Target, a bacterial site-specific recombinase (possibly one domain of it): MENNGLFCTASTILEDTLKEKIVEAINVAVSGKNSFLAILKKNIETVLSEDLDESTAGIDKRLEELQTELIQKANLKEEYNNIVNEIYRLRDLRQETLSRNALRQDKRDRIAEMTDFLNTQTGDITEFDDKLVRKLIEKVIVYDDRLVVEFKSGLEIEVNL

Starting binder, a nanobody: QVQLQESGGGLVQAGGSLRLSCAASGTTFSILFSGWYRQAPGKERELVASIDEDGDTDYADSVKGRFTISRDNAKNTVYLQMNSLKPEDTAVYYCAVLVRRSGGSFGLRYYWGQGTQVTVSS

Structure prediction before any mutation:
Amino acid sequence: MENNGLFCTASTILEDTLKEKIVEAINVAVSGKNSFLAILKKNIETVLSEDLDESTAGIDKRLEELQTELIQKANLKEEYNNIVNEIYRLRDLRQETLSRNALRQDKRDRIAEMTDFLNTQTGDITEFDDKLVRKLIEKVIVYDDRLVVEFKSGLEIEVNL
Amino acid sequence: QVQLQESGGGLVQAGGSLRLSCAASGTTFSILFSGWYRQAPGKERELVASIDEDGDTDYADSVKGRFTISRDNAKNTVYLQMNSLKPEDTAVYYCAVLVRRSGGSFGLRYYWGQGTQVTVSS
């Protein structure tokens, strides 16, 4: 968008309005921070709790046992197709488990970043800050009469246009 | 989606009382937080009173002892009883709710009402 001389385009006016509404959404979160902090922490404990993280220790132990058994069967020239199939199944299961745990940790990290911001912010922000927006905001969805500001933490704030 | 409708605003003389209501409608599983904000001309929006899902309340210092927030979960309605009103309480009052949405394992959305005008004459 080009902005030369004394005239502003409609897209320039909309951009300034968008920035103003994003600042408003962040300030809504700042204004309610004590309640947002309590709720964000509860969501970590309820939705992404460490009770739902899955251990691979049982899988790892069973894989060691099967690998030992495989060598023994191979040395005795016995059939071992069932052992090989089970080893592949458990390796796949282990990888799926690690992937699920990584997604849980990513969500916890995003929530922690929002809670850190809310804990350290002492008042409303007054200006659009591109670094802060990139840090906290996932996307903005524009409707005819409102914006929905989606934070990386999973918080969504609606502001009227 | 949740829609909020504020009511109960109006013109009142200093020392009077008003009761604001905010009815939530739409598809929602639980309201985690309900709050009343106000914005006077030329001033920033401020949180006046809040109530969380456990019933714990919080108030701005300027309204403590005069305003009381409450809710009726059966009606999905939150109330603000405003007593001993002062001209400085003049503002547009906004209801806001924070909800946990179903369908995602993690998602919180904050909804605002359209606002209701409270004017306190001296």

The target site combines a helical face, including Val28, Ser35, Phe36, Ile39 and Asn43, with a strand running from Gly154 to Glu158. The nanobody's CDR3 loop pairs with that strand, while CDR1, CDR2 and the framework meet the helical face. Numbering is sequential along each chain, and every mutation is in the binder. All structures and binding outcomes here are computed, and none comes from measurement.

## Step 1: Positions 33 and 56

If the binder carries p.Phe33Ile and p.Asp56Asn, does binding get stronger? Yes, it is predicted to get much stronger, and this variant becomes the parent sequence.

In CDR1, Ile33 packs on target Ser35 and Ile39, as phenylalanine does. Position 56 in CDR2 loses a negative charge but has no steady contact either way. Framework residues Tyr37, Glu44 and Leu47 gain hydrogen bonds to the target, while Trp112 loses one. The smaller side chain may let the framework settle closer, but neither mutation is tested alone.

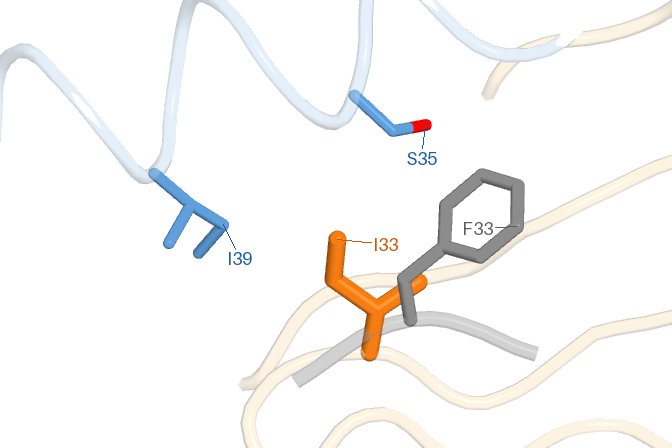
Position 33 with p.Phe33Ile beside target Ser35 and Ile39, with the old side chain gray, the new one orange and target residues blue. Dashes in these pictures mark polar contacts in a single prediction; the text counts only contacts that most of the models share.

## Step 2: Positions 58 and 110

Is it true that the variant with p.Asp58Asn and p.Tyr110Phe binds about as well as the parent sequence? No, it is predicted to bind worse and is dropped.

In CDR2, Asp58 packs on target Asn34, which Asn58 only grazes. In CDR3, Phe110 keeps the Phe36 contact and backbone bond to Glu156, and adds Ile157. Binder Glu44 loses its bond to target Asn27, while Trp112 regains one to Glu158. These mixed changes single out neither mutation.

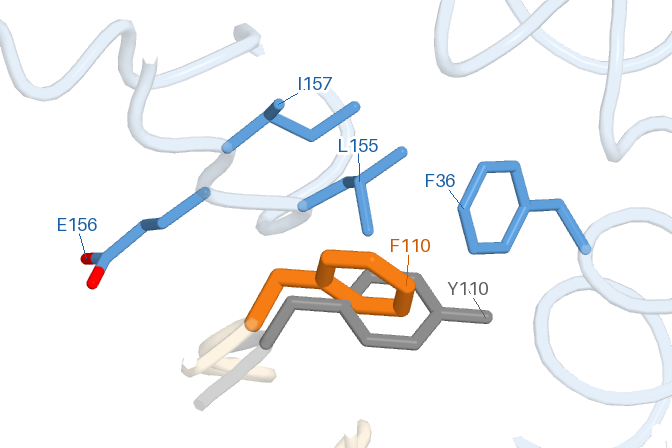
The p.Tyr110Phe mutation near target Phe36 and Leu155 to Ile157.

## Step 3: Positions 108 and 109

What is the expected outcome of p.Leu108Phe with p.Arg109Lys? Binding probably improves, and both join the parent sequence.

Phe108 keeps the backbone bonds to target Gly154 and Glu156 and adds packing on Ile39 and Leu155, plausibly filling space between helix and strand. Lys109 keeps the salt bridges to target Glu156 and Glu158 without arginine's close approach to the like-charged target Arg146. Either change could help.

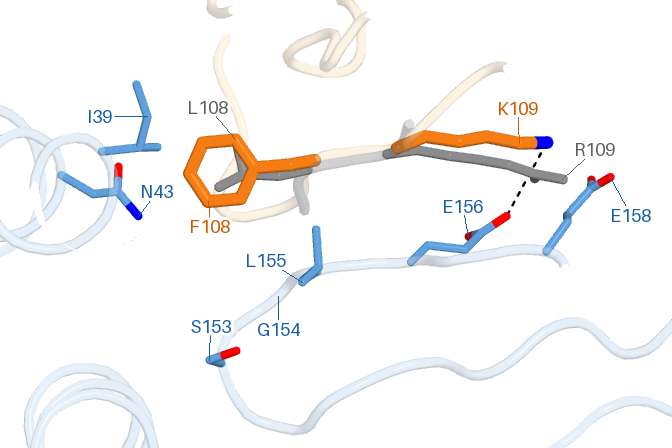
The p.Leu108Phe and p.Arg109Lys mutations with target Ile39, Asn43, Ser153 to Glu156, and Glu158.

## Step 4: Position 110

Would ordering p.Tyr110Leu give a better binder? Yes, by prediction, and it is carried forward.

Leu110 keeps the backbone bond to target Glu156 and packing on Ile157, but gives up tyrosine's contacts with Val28 and Phe36. The contacts do not explain the gain; a smaller hydrophobic side chain may simply fit more easily.

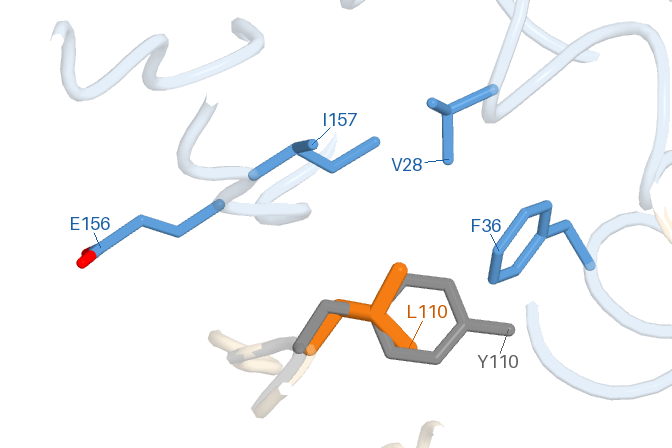
The p.Tyr110Leu mutation among target Val28, Phe36, Glu156 and Ile157.

## Step 5: Position 33

Does p.Ile33Leu damage the interface? No, predicted binding holds, and the parent sequence stays.

Leu33 touches target Ser35 but loses Ile39, while binder Asp54 gains a salt bridge to target Lys42. The two changes may offset each other.

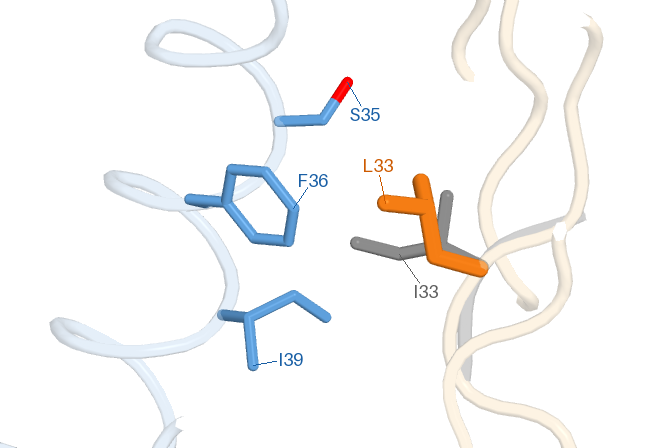
The p.Ile33Leu mutation beside target Ser35, Phe36 and Ile39.

## Step 6: Positions 105 and 107

How does the variant with p.Ser105Gln and p.Gly107Pro compare in affinity? It closely matches the parent sequence in the model and is not adopted.

Gln105 loses serine's backbone bond to target Asn43 and packing on Val47, while Pro107 settles against Gly154. Binder Phe106 moves from target Leu48, Lys107 and Ile111 to Glu138, Glu150 and Phe151, suggesting that the CDR3 tip has an alternative resting place.

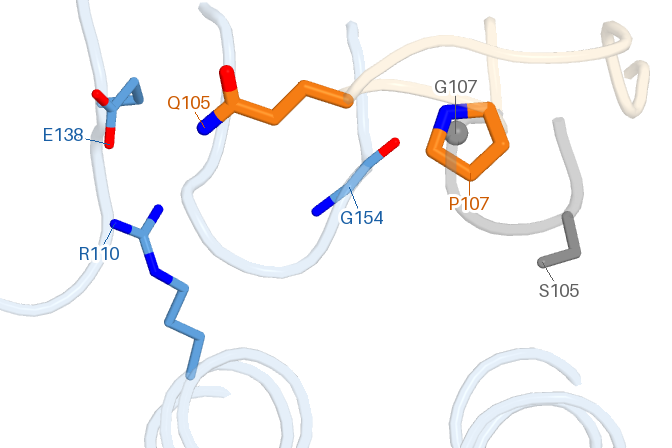
The p.Ser105Gln and p.Gly107Pro mutations near target Arg110, Glu138 and Gly154, with the old binder laid onto the new pose.

## Step 7: Positions 50 and 108

Would p.Ser50Ile with p.Phe108Val strengthen binding? No, predicted binding weakens sharply, and both are discarded.

In CDR2, Ile50 cannot make serine's hydrogen bond to target Ser35. Val108 keeps the strand pairing but touches Leu155 instead of Ile39 and Asn43, which the parent's Phe108 now contacts. Binder Leu47 also loses target Ser31 and Gly32. Lost polar bonding and lost bulk could both contribute.

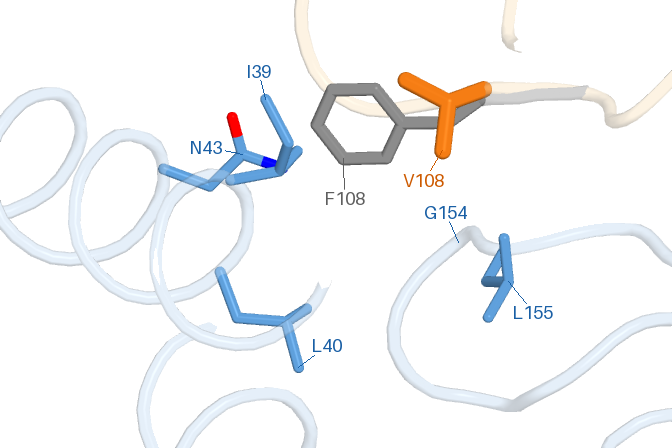
The p.Phe108Val mutation with target Ile39, Leu40, Asn43, Gly154 and Leu155.

## Step 8: Positions 33 and 54

With p.Ile33Leu and p.Asp54Phe, the binder performs about like the parent sequence: true or false? True, as modelled, so neither is kept.

Leu33 again loses target Ile39. In CDR2, both Asp54 and Phe54 only brush target Lys42, so the ring apparently finds little to pack against.

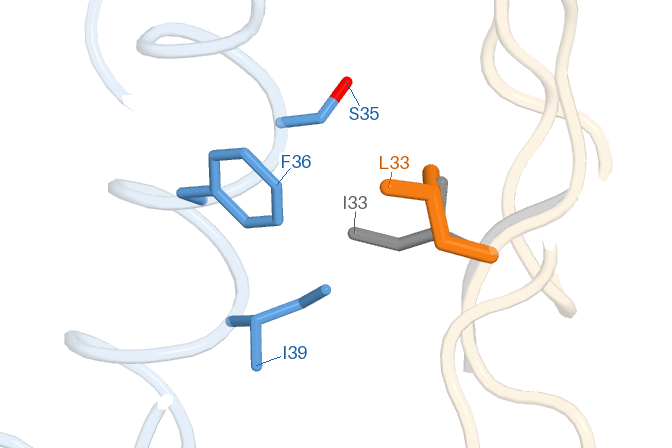
The p.Ile33Leu mutation near target Ser35, Phe36 and Ile39.

## Step 9: Positions 33 and 101

What should we expect from p.Ile33Leu with p.Arg101His? Binding is probably unchanged, and the parent sequence stands.

Leu33 behaves as in step 5, with the Asp54 salt bridge returning. In CDR3, His101 replaces a salt bridge to target Glu156 with a hydrogen bond, and binder Lys109 loses its bridge there too. Charge pairing with Glu156 appears dispensable here.

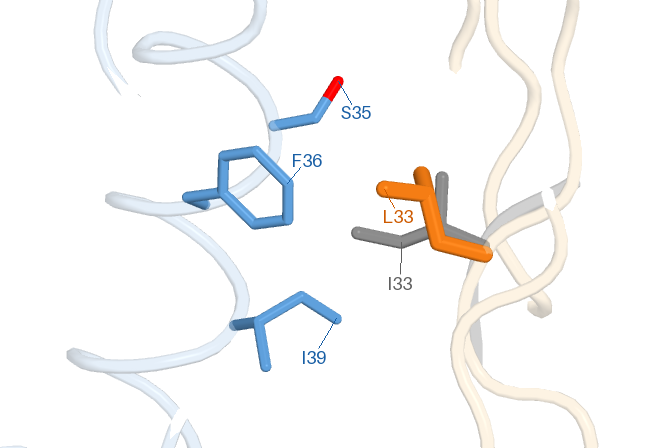
Target Ser35, Phe36 and Ile39 around p.Ile33Leu.

## Step 10: Positions 33 and 101 again

Would ordering p.Ile33Val with p.Arg101Lys give a better binder? No, an equivalent one is predicted, so neither is adopted.

Val33, branched like isoleucine, still reaches target Ser35 and Ile39. Lys101 preserves the positive charge and the salt bridge to target Glu156.

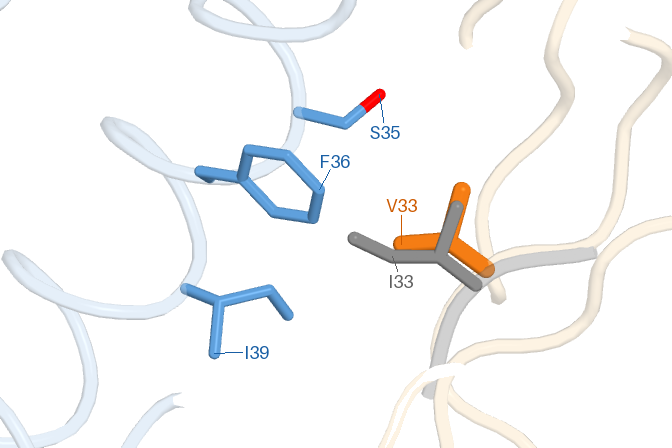
The p.Ile33Val mutation beside target Ser35, Phe36 and Ile39.

## Step 11: Positions 50 and 58

Do p.Ser50Thr and p.Asp58Tyr harm the interface? No, computed binding holds, and the parent sequence is retained.

Thr50 keeps a hydroxyl bonded to target Ser35 and adds packing there. Tyr58 loses aspartate's hydrogen bond to target Asn34 but still rests against it. Together with step 7, this hints that the hydroxyl at position 50 is useful.

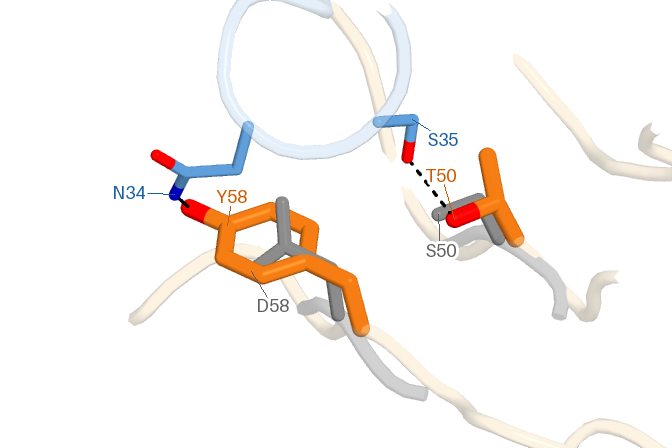
The p.Asp58Tyr and p.Ser50Thr mutations by target Asn34 and Ser35.

## Step 12: Positions 98 and 108

How does affinity compare after p.Leu98Tyr and p.Phe108Pro? It is predicted to fall far short of the parent sequence, so both are dropped.

In CDR3, Tyr98 keeps leucine's contacts with target Phe36 and Ile39. Pro108 has no backbone NH and loses the bond to target Gly154, along with packing on Asn43. Binder Leu32 and Phe106 also lose contacts. Broken strand pairing is a plausible cause, though crowding by Tyr98 cannot be excluded.

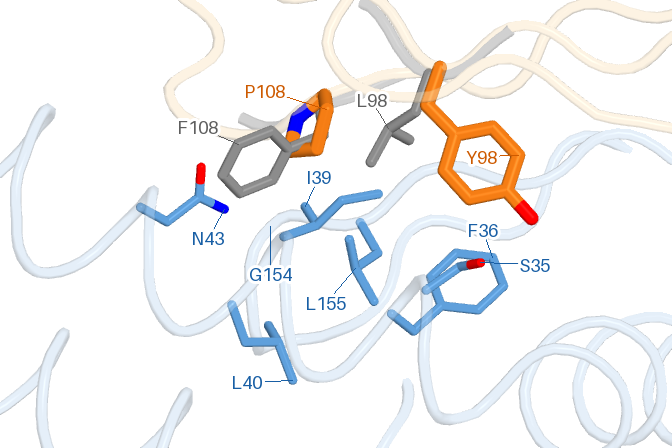
The p.Phe108Pro and p.Leu98Tyr mutations with target Ser35, Phe36, Ile39, Leu40, Asn43, Gly154 and Leu155.

## Step 13: Positions 109 and 110

If the binder carries p.Lys109Tyr and p.Leu110Trp, does binding strengthen? No, it is predicted to weaken greatly, and the variant is discarded.

The model cannot place it reliably, so its contacts are unknown. Tyrosine removes the charge that pairs with target Glu156 and Glu158, and tryptophan may be too bulky beside Ile157.

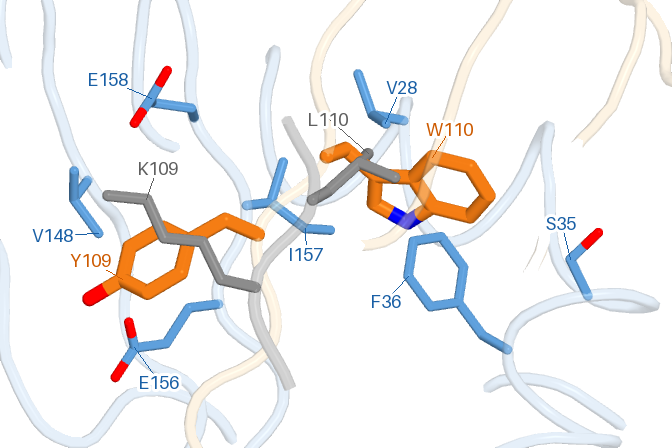
The p.Leu110Trp and p.Lys109Tyr mutations with target Val28, Ser35, Phe36, Val148 and Glu156 to Glu158.

## Step 14: Position 101

Is it true that p.Arg101Lys alone binds about like the parent sequence? Yes, the predictions are similar, and Arg101 stays.

Either side chain forms the salt bridge to target Glu156, consistent with step 10.

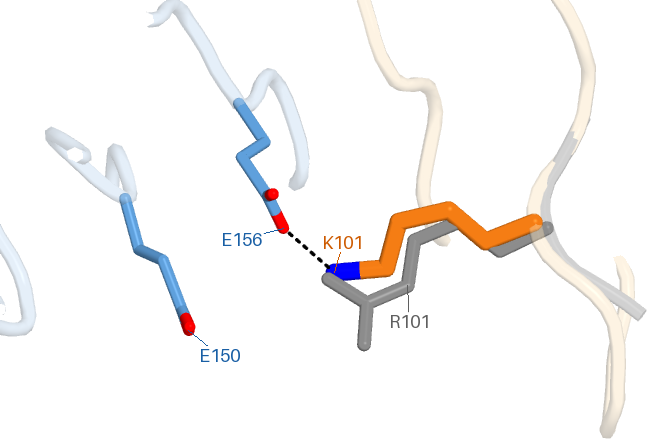
The p.Arg101Lys mutation near target Glu150 and Glu156.

## Step 15: Positions 106 and 108

What is the expected outcome of p.Phe106Tyr with p.Phe108Ser? Binding is probably much diminished, and neither is kept.

No dependable binding arrangement emerges. Tyr106 adds a hydroxyl where phenylalanine packs among target Leu48, Lys107 and Ile111, and Ser108 removes the ring lying against Ile39 and Asn43. Either could undermine the hydrophobic anchoring of CDR3.

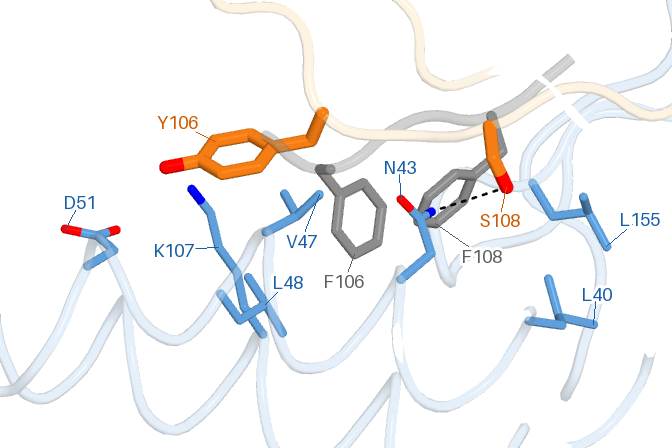
The p.Phe106Tyr and p.Phe108Ser mutations with target Leu40, Asn43, Val47, Leu48, Asp51, Lys107 and Leu155.

## Step 16: Positions 105 and 106

Would ordering p.Ser105Tyr with p.Phe106Trp give a better binder? No, the modelled binder is equivalent, so the parent sequence stays.

Tyr105 gives up target Asn43 and Val47 and finds no lasting partner. Trp106 keeps all of phenylalanine's contacts, suggesting room for a larger ring.

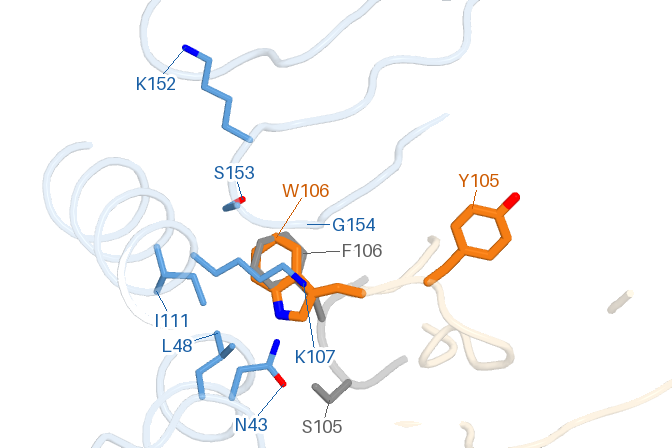
The p.Phe106Trp and p.Ser105Tyr mutations with target Asn43, Leu48, Lys107, Ile111 and Lys152 to Gly154.

## Step 17: Positions 99 and 105

Do p.Val99Ala and p.Ser105Pro damage the interface? No, binding likely holds in the model, and neither is adopted.

Position 99 in CDR3 makes no steady target contact either way. Pro105 still packs on target Val47 but loses the backbone bond to Asn43, which again appears expendable.

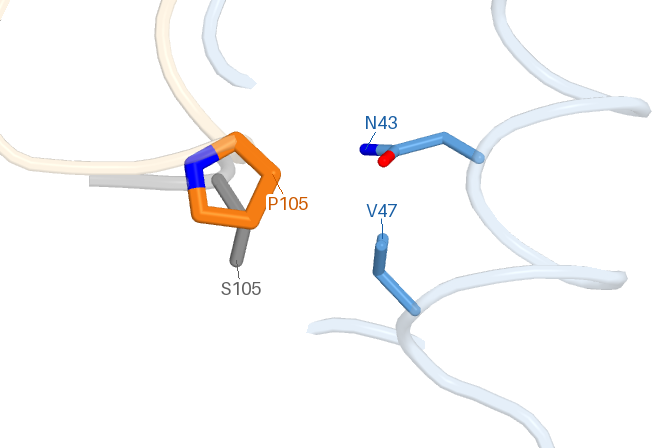
The p.Ser105Pro mutation beside target Asn43 and Val47.

## What the target favors

The best design comes from step 4 and carries p.Phe33Ile, p.Asp56Asn, p.Leu108Phe, p.Arg109Lys and p.Tyr110Leu. It is predicted to bind far better than the starting nanobody, with a confidently modelled interface.

Its sequence: QVQLQESGGGLVQAGGSLRLSCAASGTTFSILISGWYRQAPGKERELVASIDEDGNTDYADSVKGRFTISRDNAKNTVYLQMNSLKPEDTAVYYCAVLVRRSGGSFGFKLYWGQGTQVTVSS

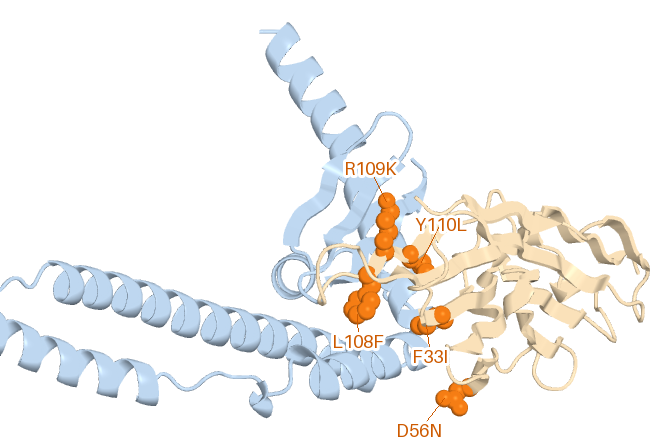
The whole final complex, with the target pale blue, the binder pale orange and side chains that differ from the start as orange spheres.

The predictions favor a CDR3 whose backbone at 108 and 110 pairs with target Gly154 and Glu156. Around that pairing, they favor phenylalanine or tryptophan at 106, phenylalanine at 108, lysine at 109 facing the target's glutamates, and leucine at 110.

Against the helical face, they favor an aliphatic residue at binder position 33, leucine at 98 and a small hydroxyl side chain at 50, supported by framework Tyr37, Leu47 and Trp112. Binder positions 54, 99, 101 and 105 tolerate the substitutions tried.

The predictions argue against valine, serine or proline at 108, isoleucine at 50, and bulky rings at 109 and 110 together. Each of these warnings comes from paired mutations, so the blame cannot be assigned to a single residue.